Interviewer: How does a small helical binder cover exposed hydrophobic side chains while also satisfying the charges and backbone groups beside them? That is the problem on Rpo7, a DNA-directed RNA polymerase subunit from the Asgard group.

The target sequence is: MAVGLIVLRVLLSGEERPQVYSIVTVKDIVRIPPNQFGQPINEAALVHLRKNHENVLDRDIGLIIAVIEIDDIGQGRLIPGDGATYHSVTYKVLTFKPIRGEIIEGNVVELMDFGAFIRMGPLDGLCHVSQICDDFITQDSKGNALLGKESGRILAEGNQVRARITSISFESGNRSGKLGLTMRQPFLGKIGPDQSWVEDDVKAAHGETPKKEKKKHPERQTG

The starting 65-residue minibinder is: MIDPPGSLLLFGNLKGMKDLKAALKQLYEGLKEAAENYEKYSEDQREDARINAEQIKELLKELDK

Computed backbone of the complex, before any changes:
Amino acid sequence: MAVGLIVLRVLLSGEERPQVYSIVTVKDIVRIPPNQFGQPINEAALVHLRKNHENVLDRDIGLIIAVIEIDDIGQGRLIPGDGATYHSVTYKVLTFKPIRGEIIEGNVVELMDFGAFIRMGPLDGLCHVSQICDDFITQDSKGNALLGKESGRILAEGNQVRARITSISFESGNRSGKLGLTMRQPFLGKIGPDQSWVEDDVKAAHGETPKKEKKKHPERQTG
Amino acid sequence: MIDPPGSLLLFGNLKGMKDLKAALKQLYEGLKEAAENYEKYSEDQREDARINAEQIKELLKELDK
Repeated sequence: MAVGLIVLRVLLSGEERPQVYSIVTVKDIVRIPPNQFGQPINEAALVHLRKNHENVLDRDIGLIIAVIEIDDIGQGRLIPGDGATYHSVTYKVLTFKPIRGEIIEGNVVELMDFGAFIRMGPLDGLCHVSQICDDFITQDSKGNALLGKESGRILAEGNQVRARITSISFESGNRSGKLGLTMRQPFLGKIGPDQSWVEDDVKAAHGETPKKEKKKHPERQTG
Repeated sequence: MIDPPGSLLLFGNLKGMKDLKAALKQLYEGLKEAAENYEKYSEDQREDARINAEQIKELLKELDK
């Protein structure tokens, strides 16, 4: 069923990457089971397409953010032994193609001693502890925060972060991709809501001394 | 105040074309604001925001046809 999706970018593209956001036309086959024959065919097909494809990171076309509309849906075909109808469908999707080096922002959803799990809309990412900041990182006794020993920096669940994509990996097959992230570069890391590590980088770029209690740790070179 | 470049949080729970266009407009405005926010973004990040904003602007034109 997903095989047609894999070919899609080639069929539609006369344009060269690296566009990050695109509207892409997809050709696919959708199976409509008998218990849905009472619905208008476009509505039934759209429901299936959205359920199966939205918010899934595909190796070939990227993240399908939204199934926009069906351009065409063919007549149903029956396969012996299967009461469902199979329809060729052409439809448009909005995609986001994550690219190594791209900056993305999200929120910390879980902390472990080996790193932080970051949610960026429907995308998941891991920032390993070595990539959080230029400091020795330990997890606090309750597991609710990661602490920078020399900087005094604190990363906790719910914090907003800015990260750079360093890798994109798929556990098996072409779907369920996950992002590898770094925050250990200038202008990356915790950005709020109450505190921002990025403000130190802004002040250093302007030749200012950071205002925080700073004097705990010198600013580290990154980059 | 600032929606960052590439923020995908705006696309959660979309319920149709109207919501999609609204989310794209919000993303476009956030990218434009980020592109001029020297207090939070590096020059490279601001340039990426400008490029992405133009992509979203073109997509909005496509959706209005």

Designer: Every structure and every effect on binding here comes from computation, with no experimental measurement behind it.

Interviewer: The first trial combines E39→F, Y41→R and Q45→G. What do the original residues touch?

Designer: In a binder loop, E39 grazes target V202 and Y41 rests on target R162. Q45, in helix 3, hydrogen-bonds to R162 and the backbone of target F187. The combination is predicted to be severely damaging and yields no reliable pose. Losing the Y41 and Q45 contacts could explain that, though no single mutation is isolated. The start remains the reference, the design to beat.

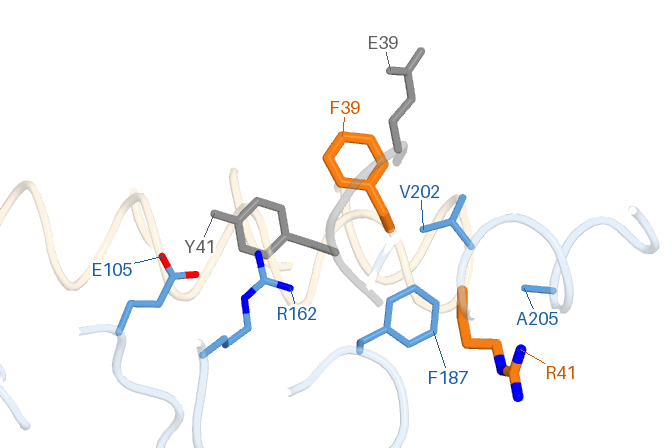
E39→F and Y41→R overlaid on the earlier pose near target R162 and V202, with old side chains gray, new ones orange and target residues blue. Throughout, dashed lines are the polar contacts of just the one model drawn; the text goes by what most predictions agree on, which may be fewer bonds.

Interviewer: What about D48→Q, in helix 3?

Designer: D48 has no lasting contact with the target. This variant is predicted to bind more tightly and becomes the reference. Q48 lies against target E102 and I103, hydrogen-bonding to E102 and the I103 backbone, while the pose shifts and binder M17 leaves target I68. A longer, neutral hydrogen-bond donor probably suits this acidic neighbor better.

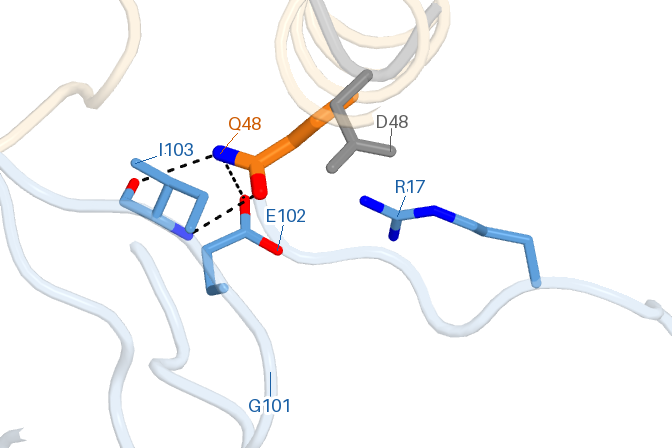
D48→Q with target R17, E102 and I103.

Interviewer: And Y41→Q on its own?

Designer: That removes the ring lying on target R162, and is predicted to impair binding greatly. No dependable pose emerges, so Y41 stays. An aromatic face can stack against arginine's flat, charged group, which glutamine presumably does poorly.

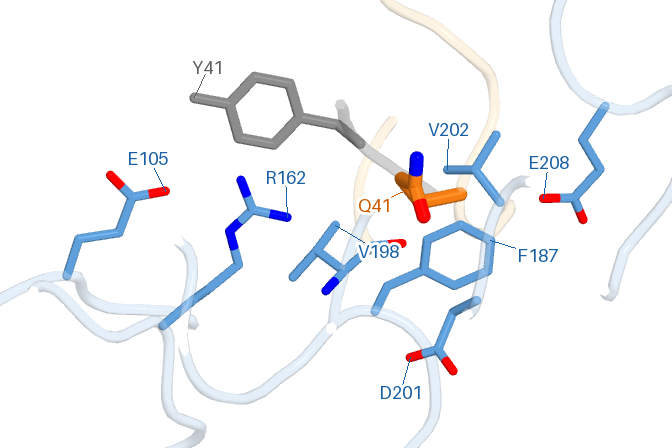
Y41→Q overlaid on the earlier pose near target E105, R162 and F187.

Interviewer: How do P5→F and F11→M fare together?

Designer: P5, in the opening loop, touches target I104 and M120, while F11 in helix 1 touches target I65 and L94. The pair is predicted to be advantageous, and both are kept. In a shifted pose, F5 spans target I103, I104 and E105, whereas M11 has no steady partner. Binder L8 leaves target P122, and binder D3 trades one acidic target neighbor, E102, for another, E105. The new ring may outweigh the losses, but the mutations are not separated.

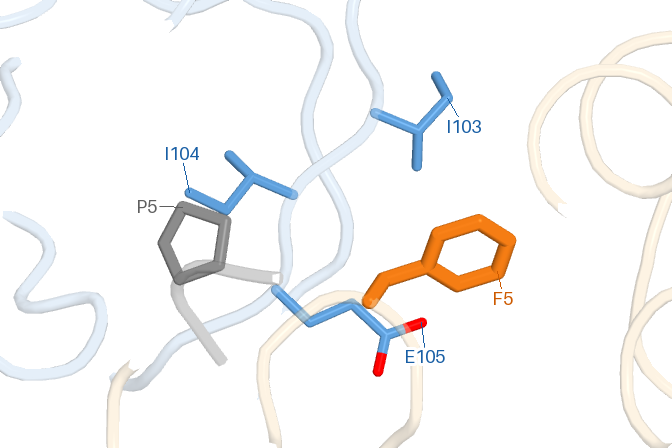
P5→F with target I103, I104 and E105, the old binder overlaid on the new pose.

Interviewer: What happens with N52→Y?

Designer: N52, in helix 3, contacts target Y21 and hydrogen-bonds to target E102. Tyrosine is predicted to be tolerated, without displacing the reference. It keeps both interactions and adds packing against target V20 and E102, but binder Q48 loses its hydrogen bond to E102. The gain and loss may cancel.

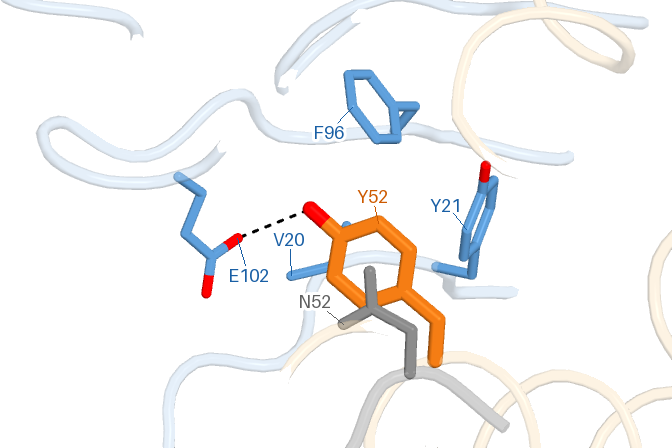
N52→Y with target V20, Y21 and E102.

Interviewer: K15→E reverses a charge. Does that matter?

Designer: K15, in a loop, only brushes target R50. Predicted binding is essentially unchanged, and the reference stands. E15 finds no stable contact, so the position is probably too peripheral to form a salt bridge.

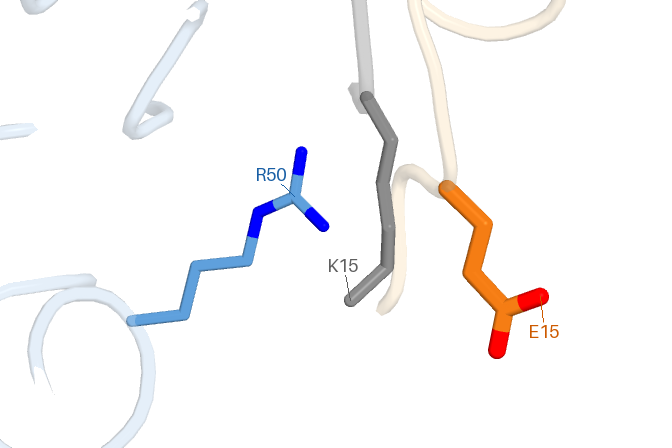
K15→E with target R50.

Interviewer: And exchanging isomers, L59→I?

Designer: L59, in helix 3, sits against target Y21 and S22. The mutation is predicted to improve binding and is carried forward. I59 retains those partners and also reaches target I23 and L94, although binder L20 loses target I68. Branching nearer the backbone seems to fit this largely hydrophobic patch better.

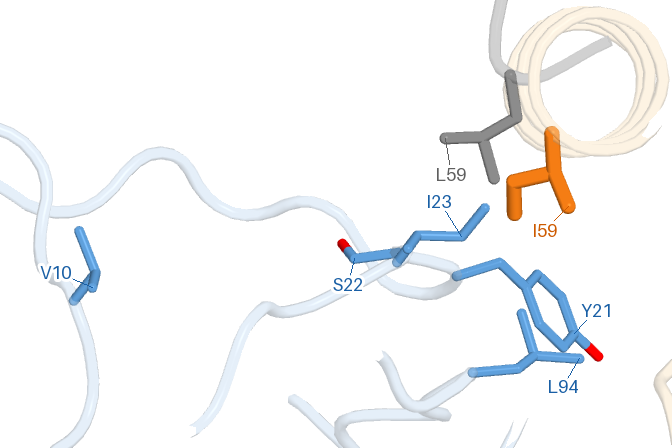
L59→I with target Y21, S22, I23 and L94.

Interviewer: What does L27→A with Y41→E do?

Designer: L27, in helix 2, leans on target Y21, and Y41 on target R162. This variant is predicted to bind far more weakly, has no trustworthy pose, and is dropped. Glutamate might look like a natural partner for arginine, but the result is consistent with a need for the ring. Trimming L27 may also contribute.

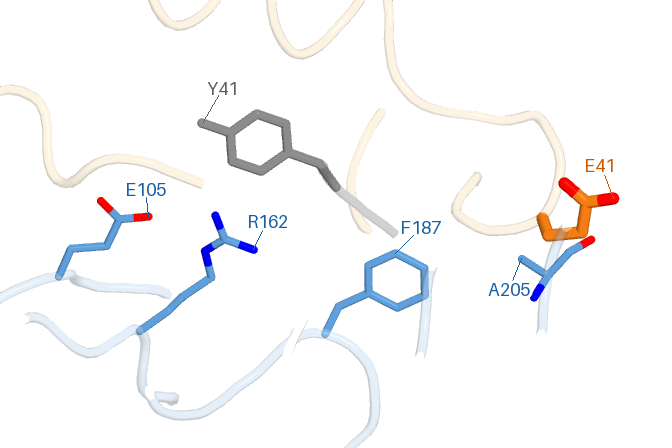
Y41→E overlaid on the earlier pose near target E105, R162 and F187.

Interviewer: Take L24→S with Q55→F.

Designer: L24, in helix 2, touches target L94. Q55, in helix 3, contacts target Q19 and hydrogen-bonds to the target backbone at V20 and Y21. The pair is predicted to be highly damaging, so the reference holds. The binder sits differently, with S24 hydrogen-bonded to Y21 and F55 among target Y21, I65, F96, G121 and P122. Phenylalanine's side chain cannot make the backbone bonds, which may help position helix 3, though losing L24 could matter too.

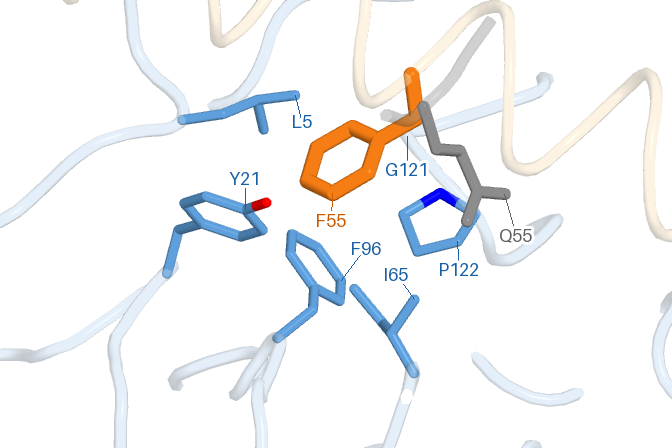
Q55→F with target Y21, I65, F96 and P122, the old binder overlaid on the new pose.

Interviewer: How about L31→Y, in helix 2?

Designer: L31 has no consistent target partner. The mutation is predicted to be neutral and is not kept. Y31 packs against and hydrogen-bonds to target Y21, and the shifted pose gives binder L8 and L9 new contacts. However, binder Q48 and N52 lose their hydrogen bonds to target E102, and Q48 its packing on target I103. One patch apparently gains at another's expense.

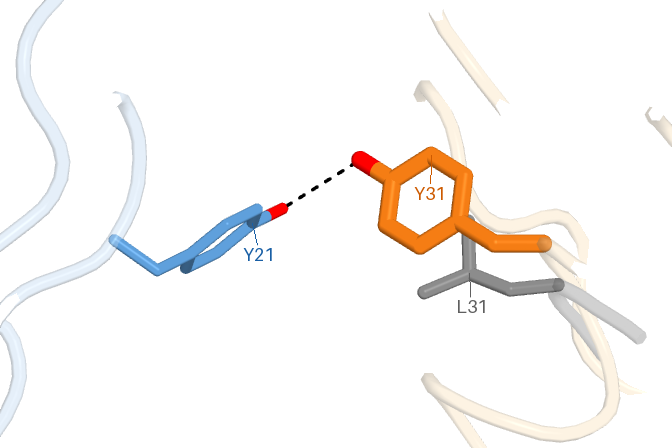
L31→Y with target Y21.

Interviewer: What comes of L10→P with Q55→N?

Designer: L10, in helix 1, covers target I65 and F96, while Q55 holds the target backbone at V20 and Y21. Together the mutations are predicted to be tolerated, leaving the reference in place. N55 preserves the backbone bonds and adds packing on Y21. P10 has no lasting contact, but binder L8 and M11 take over F96 and I65 respectively, which may compensate.

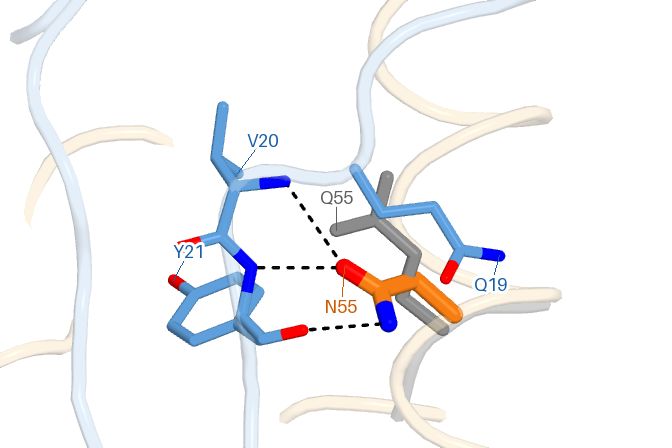
Q55→N with target Q19, V20 and Y21.

Interviewer: And M1→Q, at the binder's amino terminus?

Designer: M1 does not steadily engage the target. Binding is predicted to stay about level, and M1 is retained. Q1 finds no partner either, as one might expect of a loose end.

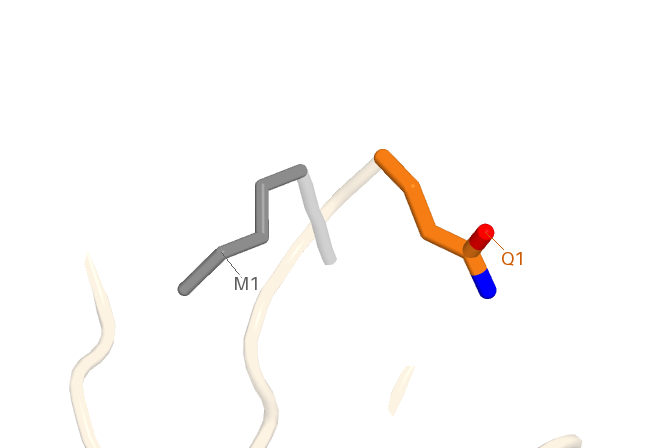
M1→Q, the old binder overlaid on the new pose, with no target residue near enough to draw.

Interviewer: Suppose M1→L, L27→Q and Y41→R come together.

Designer: M1 is free, L27 touches target Y21, and Y41 touches target R162. The set is predicted to impair binding and is discarded. L1 stays free and Q27 hydrogen-bonds to Y21. R41 forms a salt bridge with target E105 but lies against the like-charged R162. Binder F5 also exchanges packing on target I103 and E105 for M120. Repulsion is a plausible cost, though it cannot be separated from the other changes.

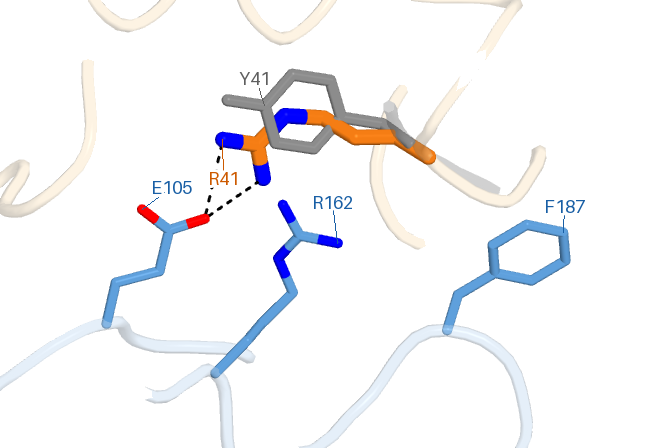
Y41→R with target E105, R162 and F187.

Interviewer: What about L9→G, M11→F and Q55→N?

Designer: In helix 1, L9 contacts target Y21 and I65, and M11 just skims target G121. Q55 makes its backbone bonds. This combination is predicted to bind more tightly and becomes the reference. The pose shifts, G9 makes only glancing contacts, and F11 regains target I65 and L94. N55 keeps the backbone bonds and packs against Y21. Binder L8 gains target F96 and L123, and binder M17 returns to target I68. Removing bulk at position 9 may let its neighbors settle, but no one mutation can take the credit.

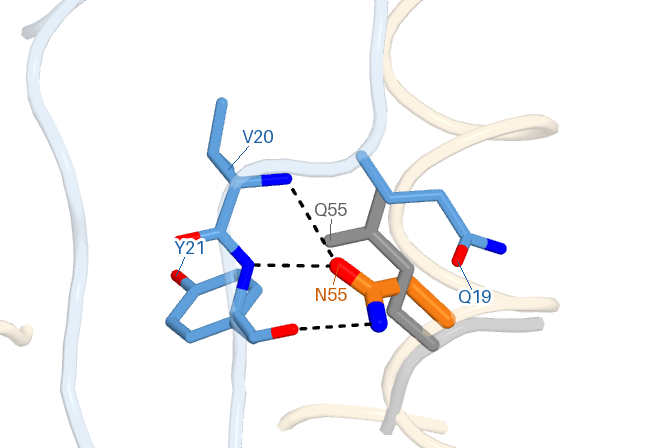
Q55→N beside target Q19, V20 and Y21.

Interviewer: How does E47→Q with N52→D compare?

Designer: Both are in helix 3, where E47 has no regular partner and N52 touches target Y21 and hydrogen-bonds to target E102. The pair is predicted to be very damaging and is not adopted. Q47 merely grazes target R17, while D52 puts a negative charge beside E102. Binder F5 loses its backbone bond to target E105, and binder D44 its salt bridge to R17. Replacing a hydrogen-bond donor with a repelling acid is the likelier cause, though it is not tested alone.

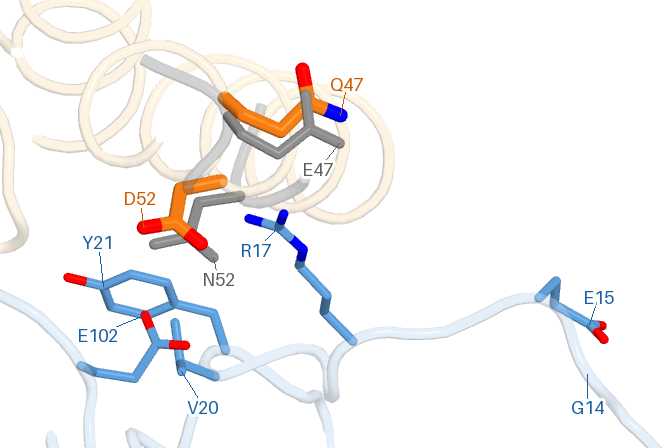
N52→D and E47→Q with target R17, Y21 and E102.

Interviewer: And L8→H, G12→F and Q48→D?

Designer: Loop residue L8 nestles against target L63, F96 and L123, and G12 in helix 1 lightly touches target E54 and I65. Q48 hydrogen-bonds to target R17, E102 and the I103 backbone. The variant is predicted to bind much more weakly, with no credible pose, so the reference is unchanged. Undoing Q48 probably hurts, given the earlier trial there. Polarity at position 8 and crowding at 12 may add to the cost.

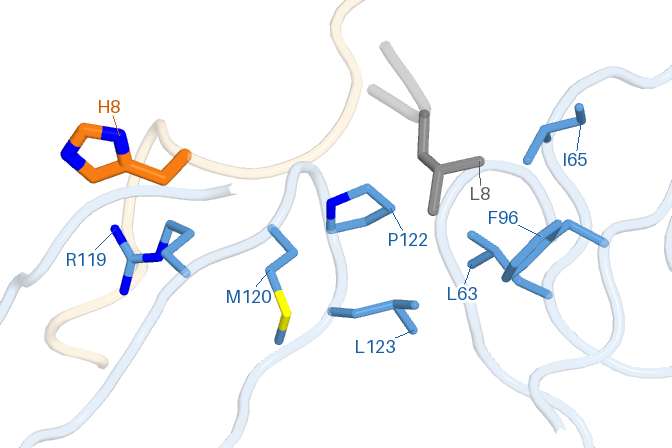
L8→H overlaid on the earlier pose near target L63, F96 and L123.

Interviewer: Which design ranks highest overall?

Designer: The one carrying P5→F, L9→G, D48→Q, Q55→N and L59→I, with F11 restored. It is predicted to bind far more tightly than the start, with a confidently modelled interface.

Its sequence is: MIDPFGSLGLFGNLKGMKDLKAALKQLYEGLKEAAENYEKYSEDQREQARINAENIKEILKELDK

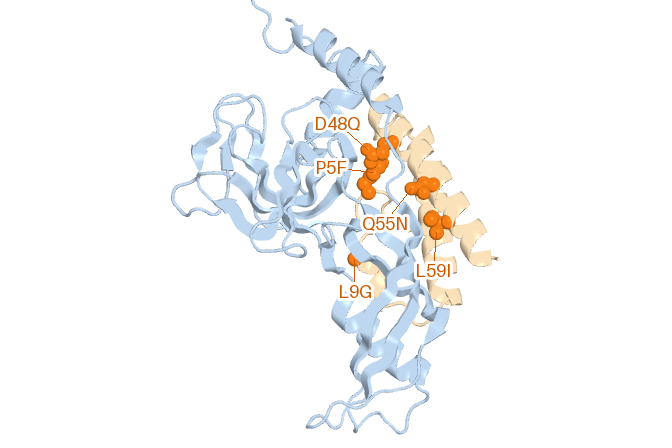
The whole final complex, target pale blue and binder pale orange, with side chains that differ from the start as orange spheres.

Interviewer: So what does this target want from a binder?

Designer: The predictions favor neutral amides along helix 3: Q45 for target R162 and the F187 backbone, Q48 and N52 for target E102, and N55 for the target backbone at V20 and Y21. Tyrosine at 52 and glutamine at 55 make comparable hydrogen bonds. Nearby, binder D44 pairs with target R17 and R164, and tyrosine is favored at 41, against R162.

They also favor hydrophobic packing around that polar network: binder F5 on target I104 and E105, L8 on target L63, F96 and L123, F11 on target I65 and L94, and I59 on target Y21, I23 and L94. Binder M17, L20 and L63 cover target I68.

They argue against replacing Y41 or placing aspartate at 48. Less certainly, because other mutations accompany them, they disfavor aspartate at 52 and the loss of hydrogen-bonding side chains at 45 and 55. An added contact seems to offer little when it displaces hydrogen bonds to target E102.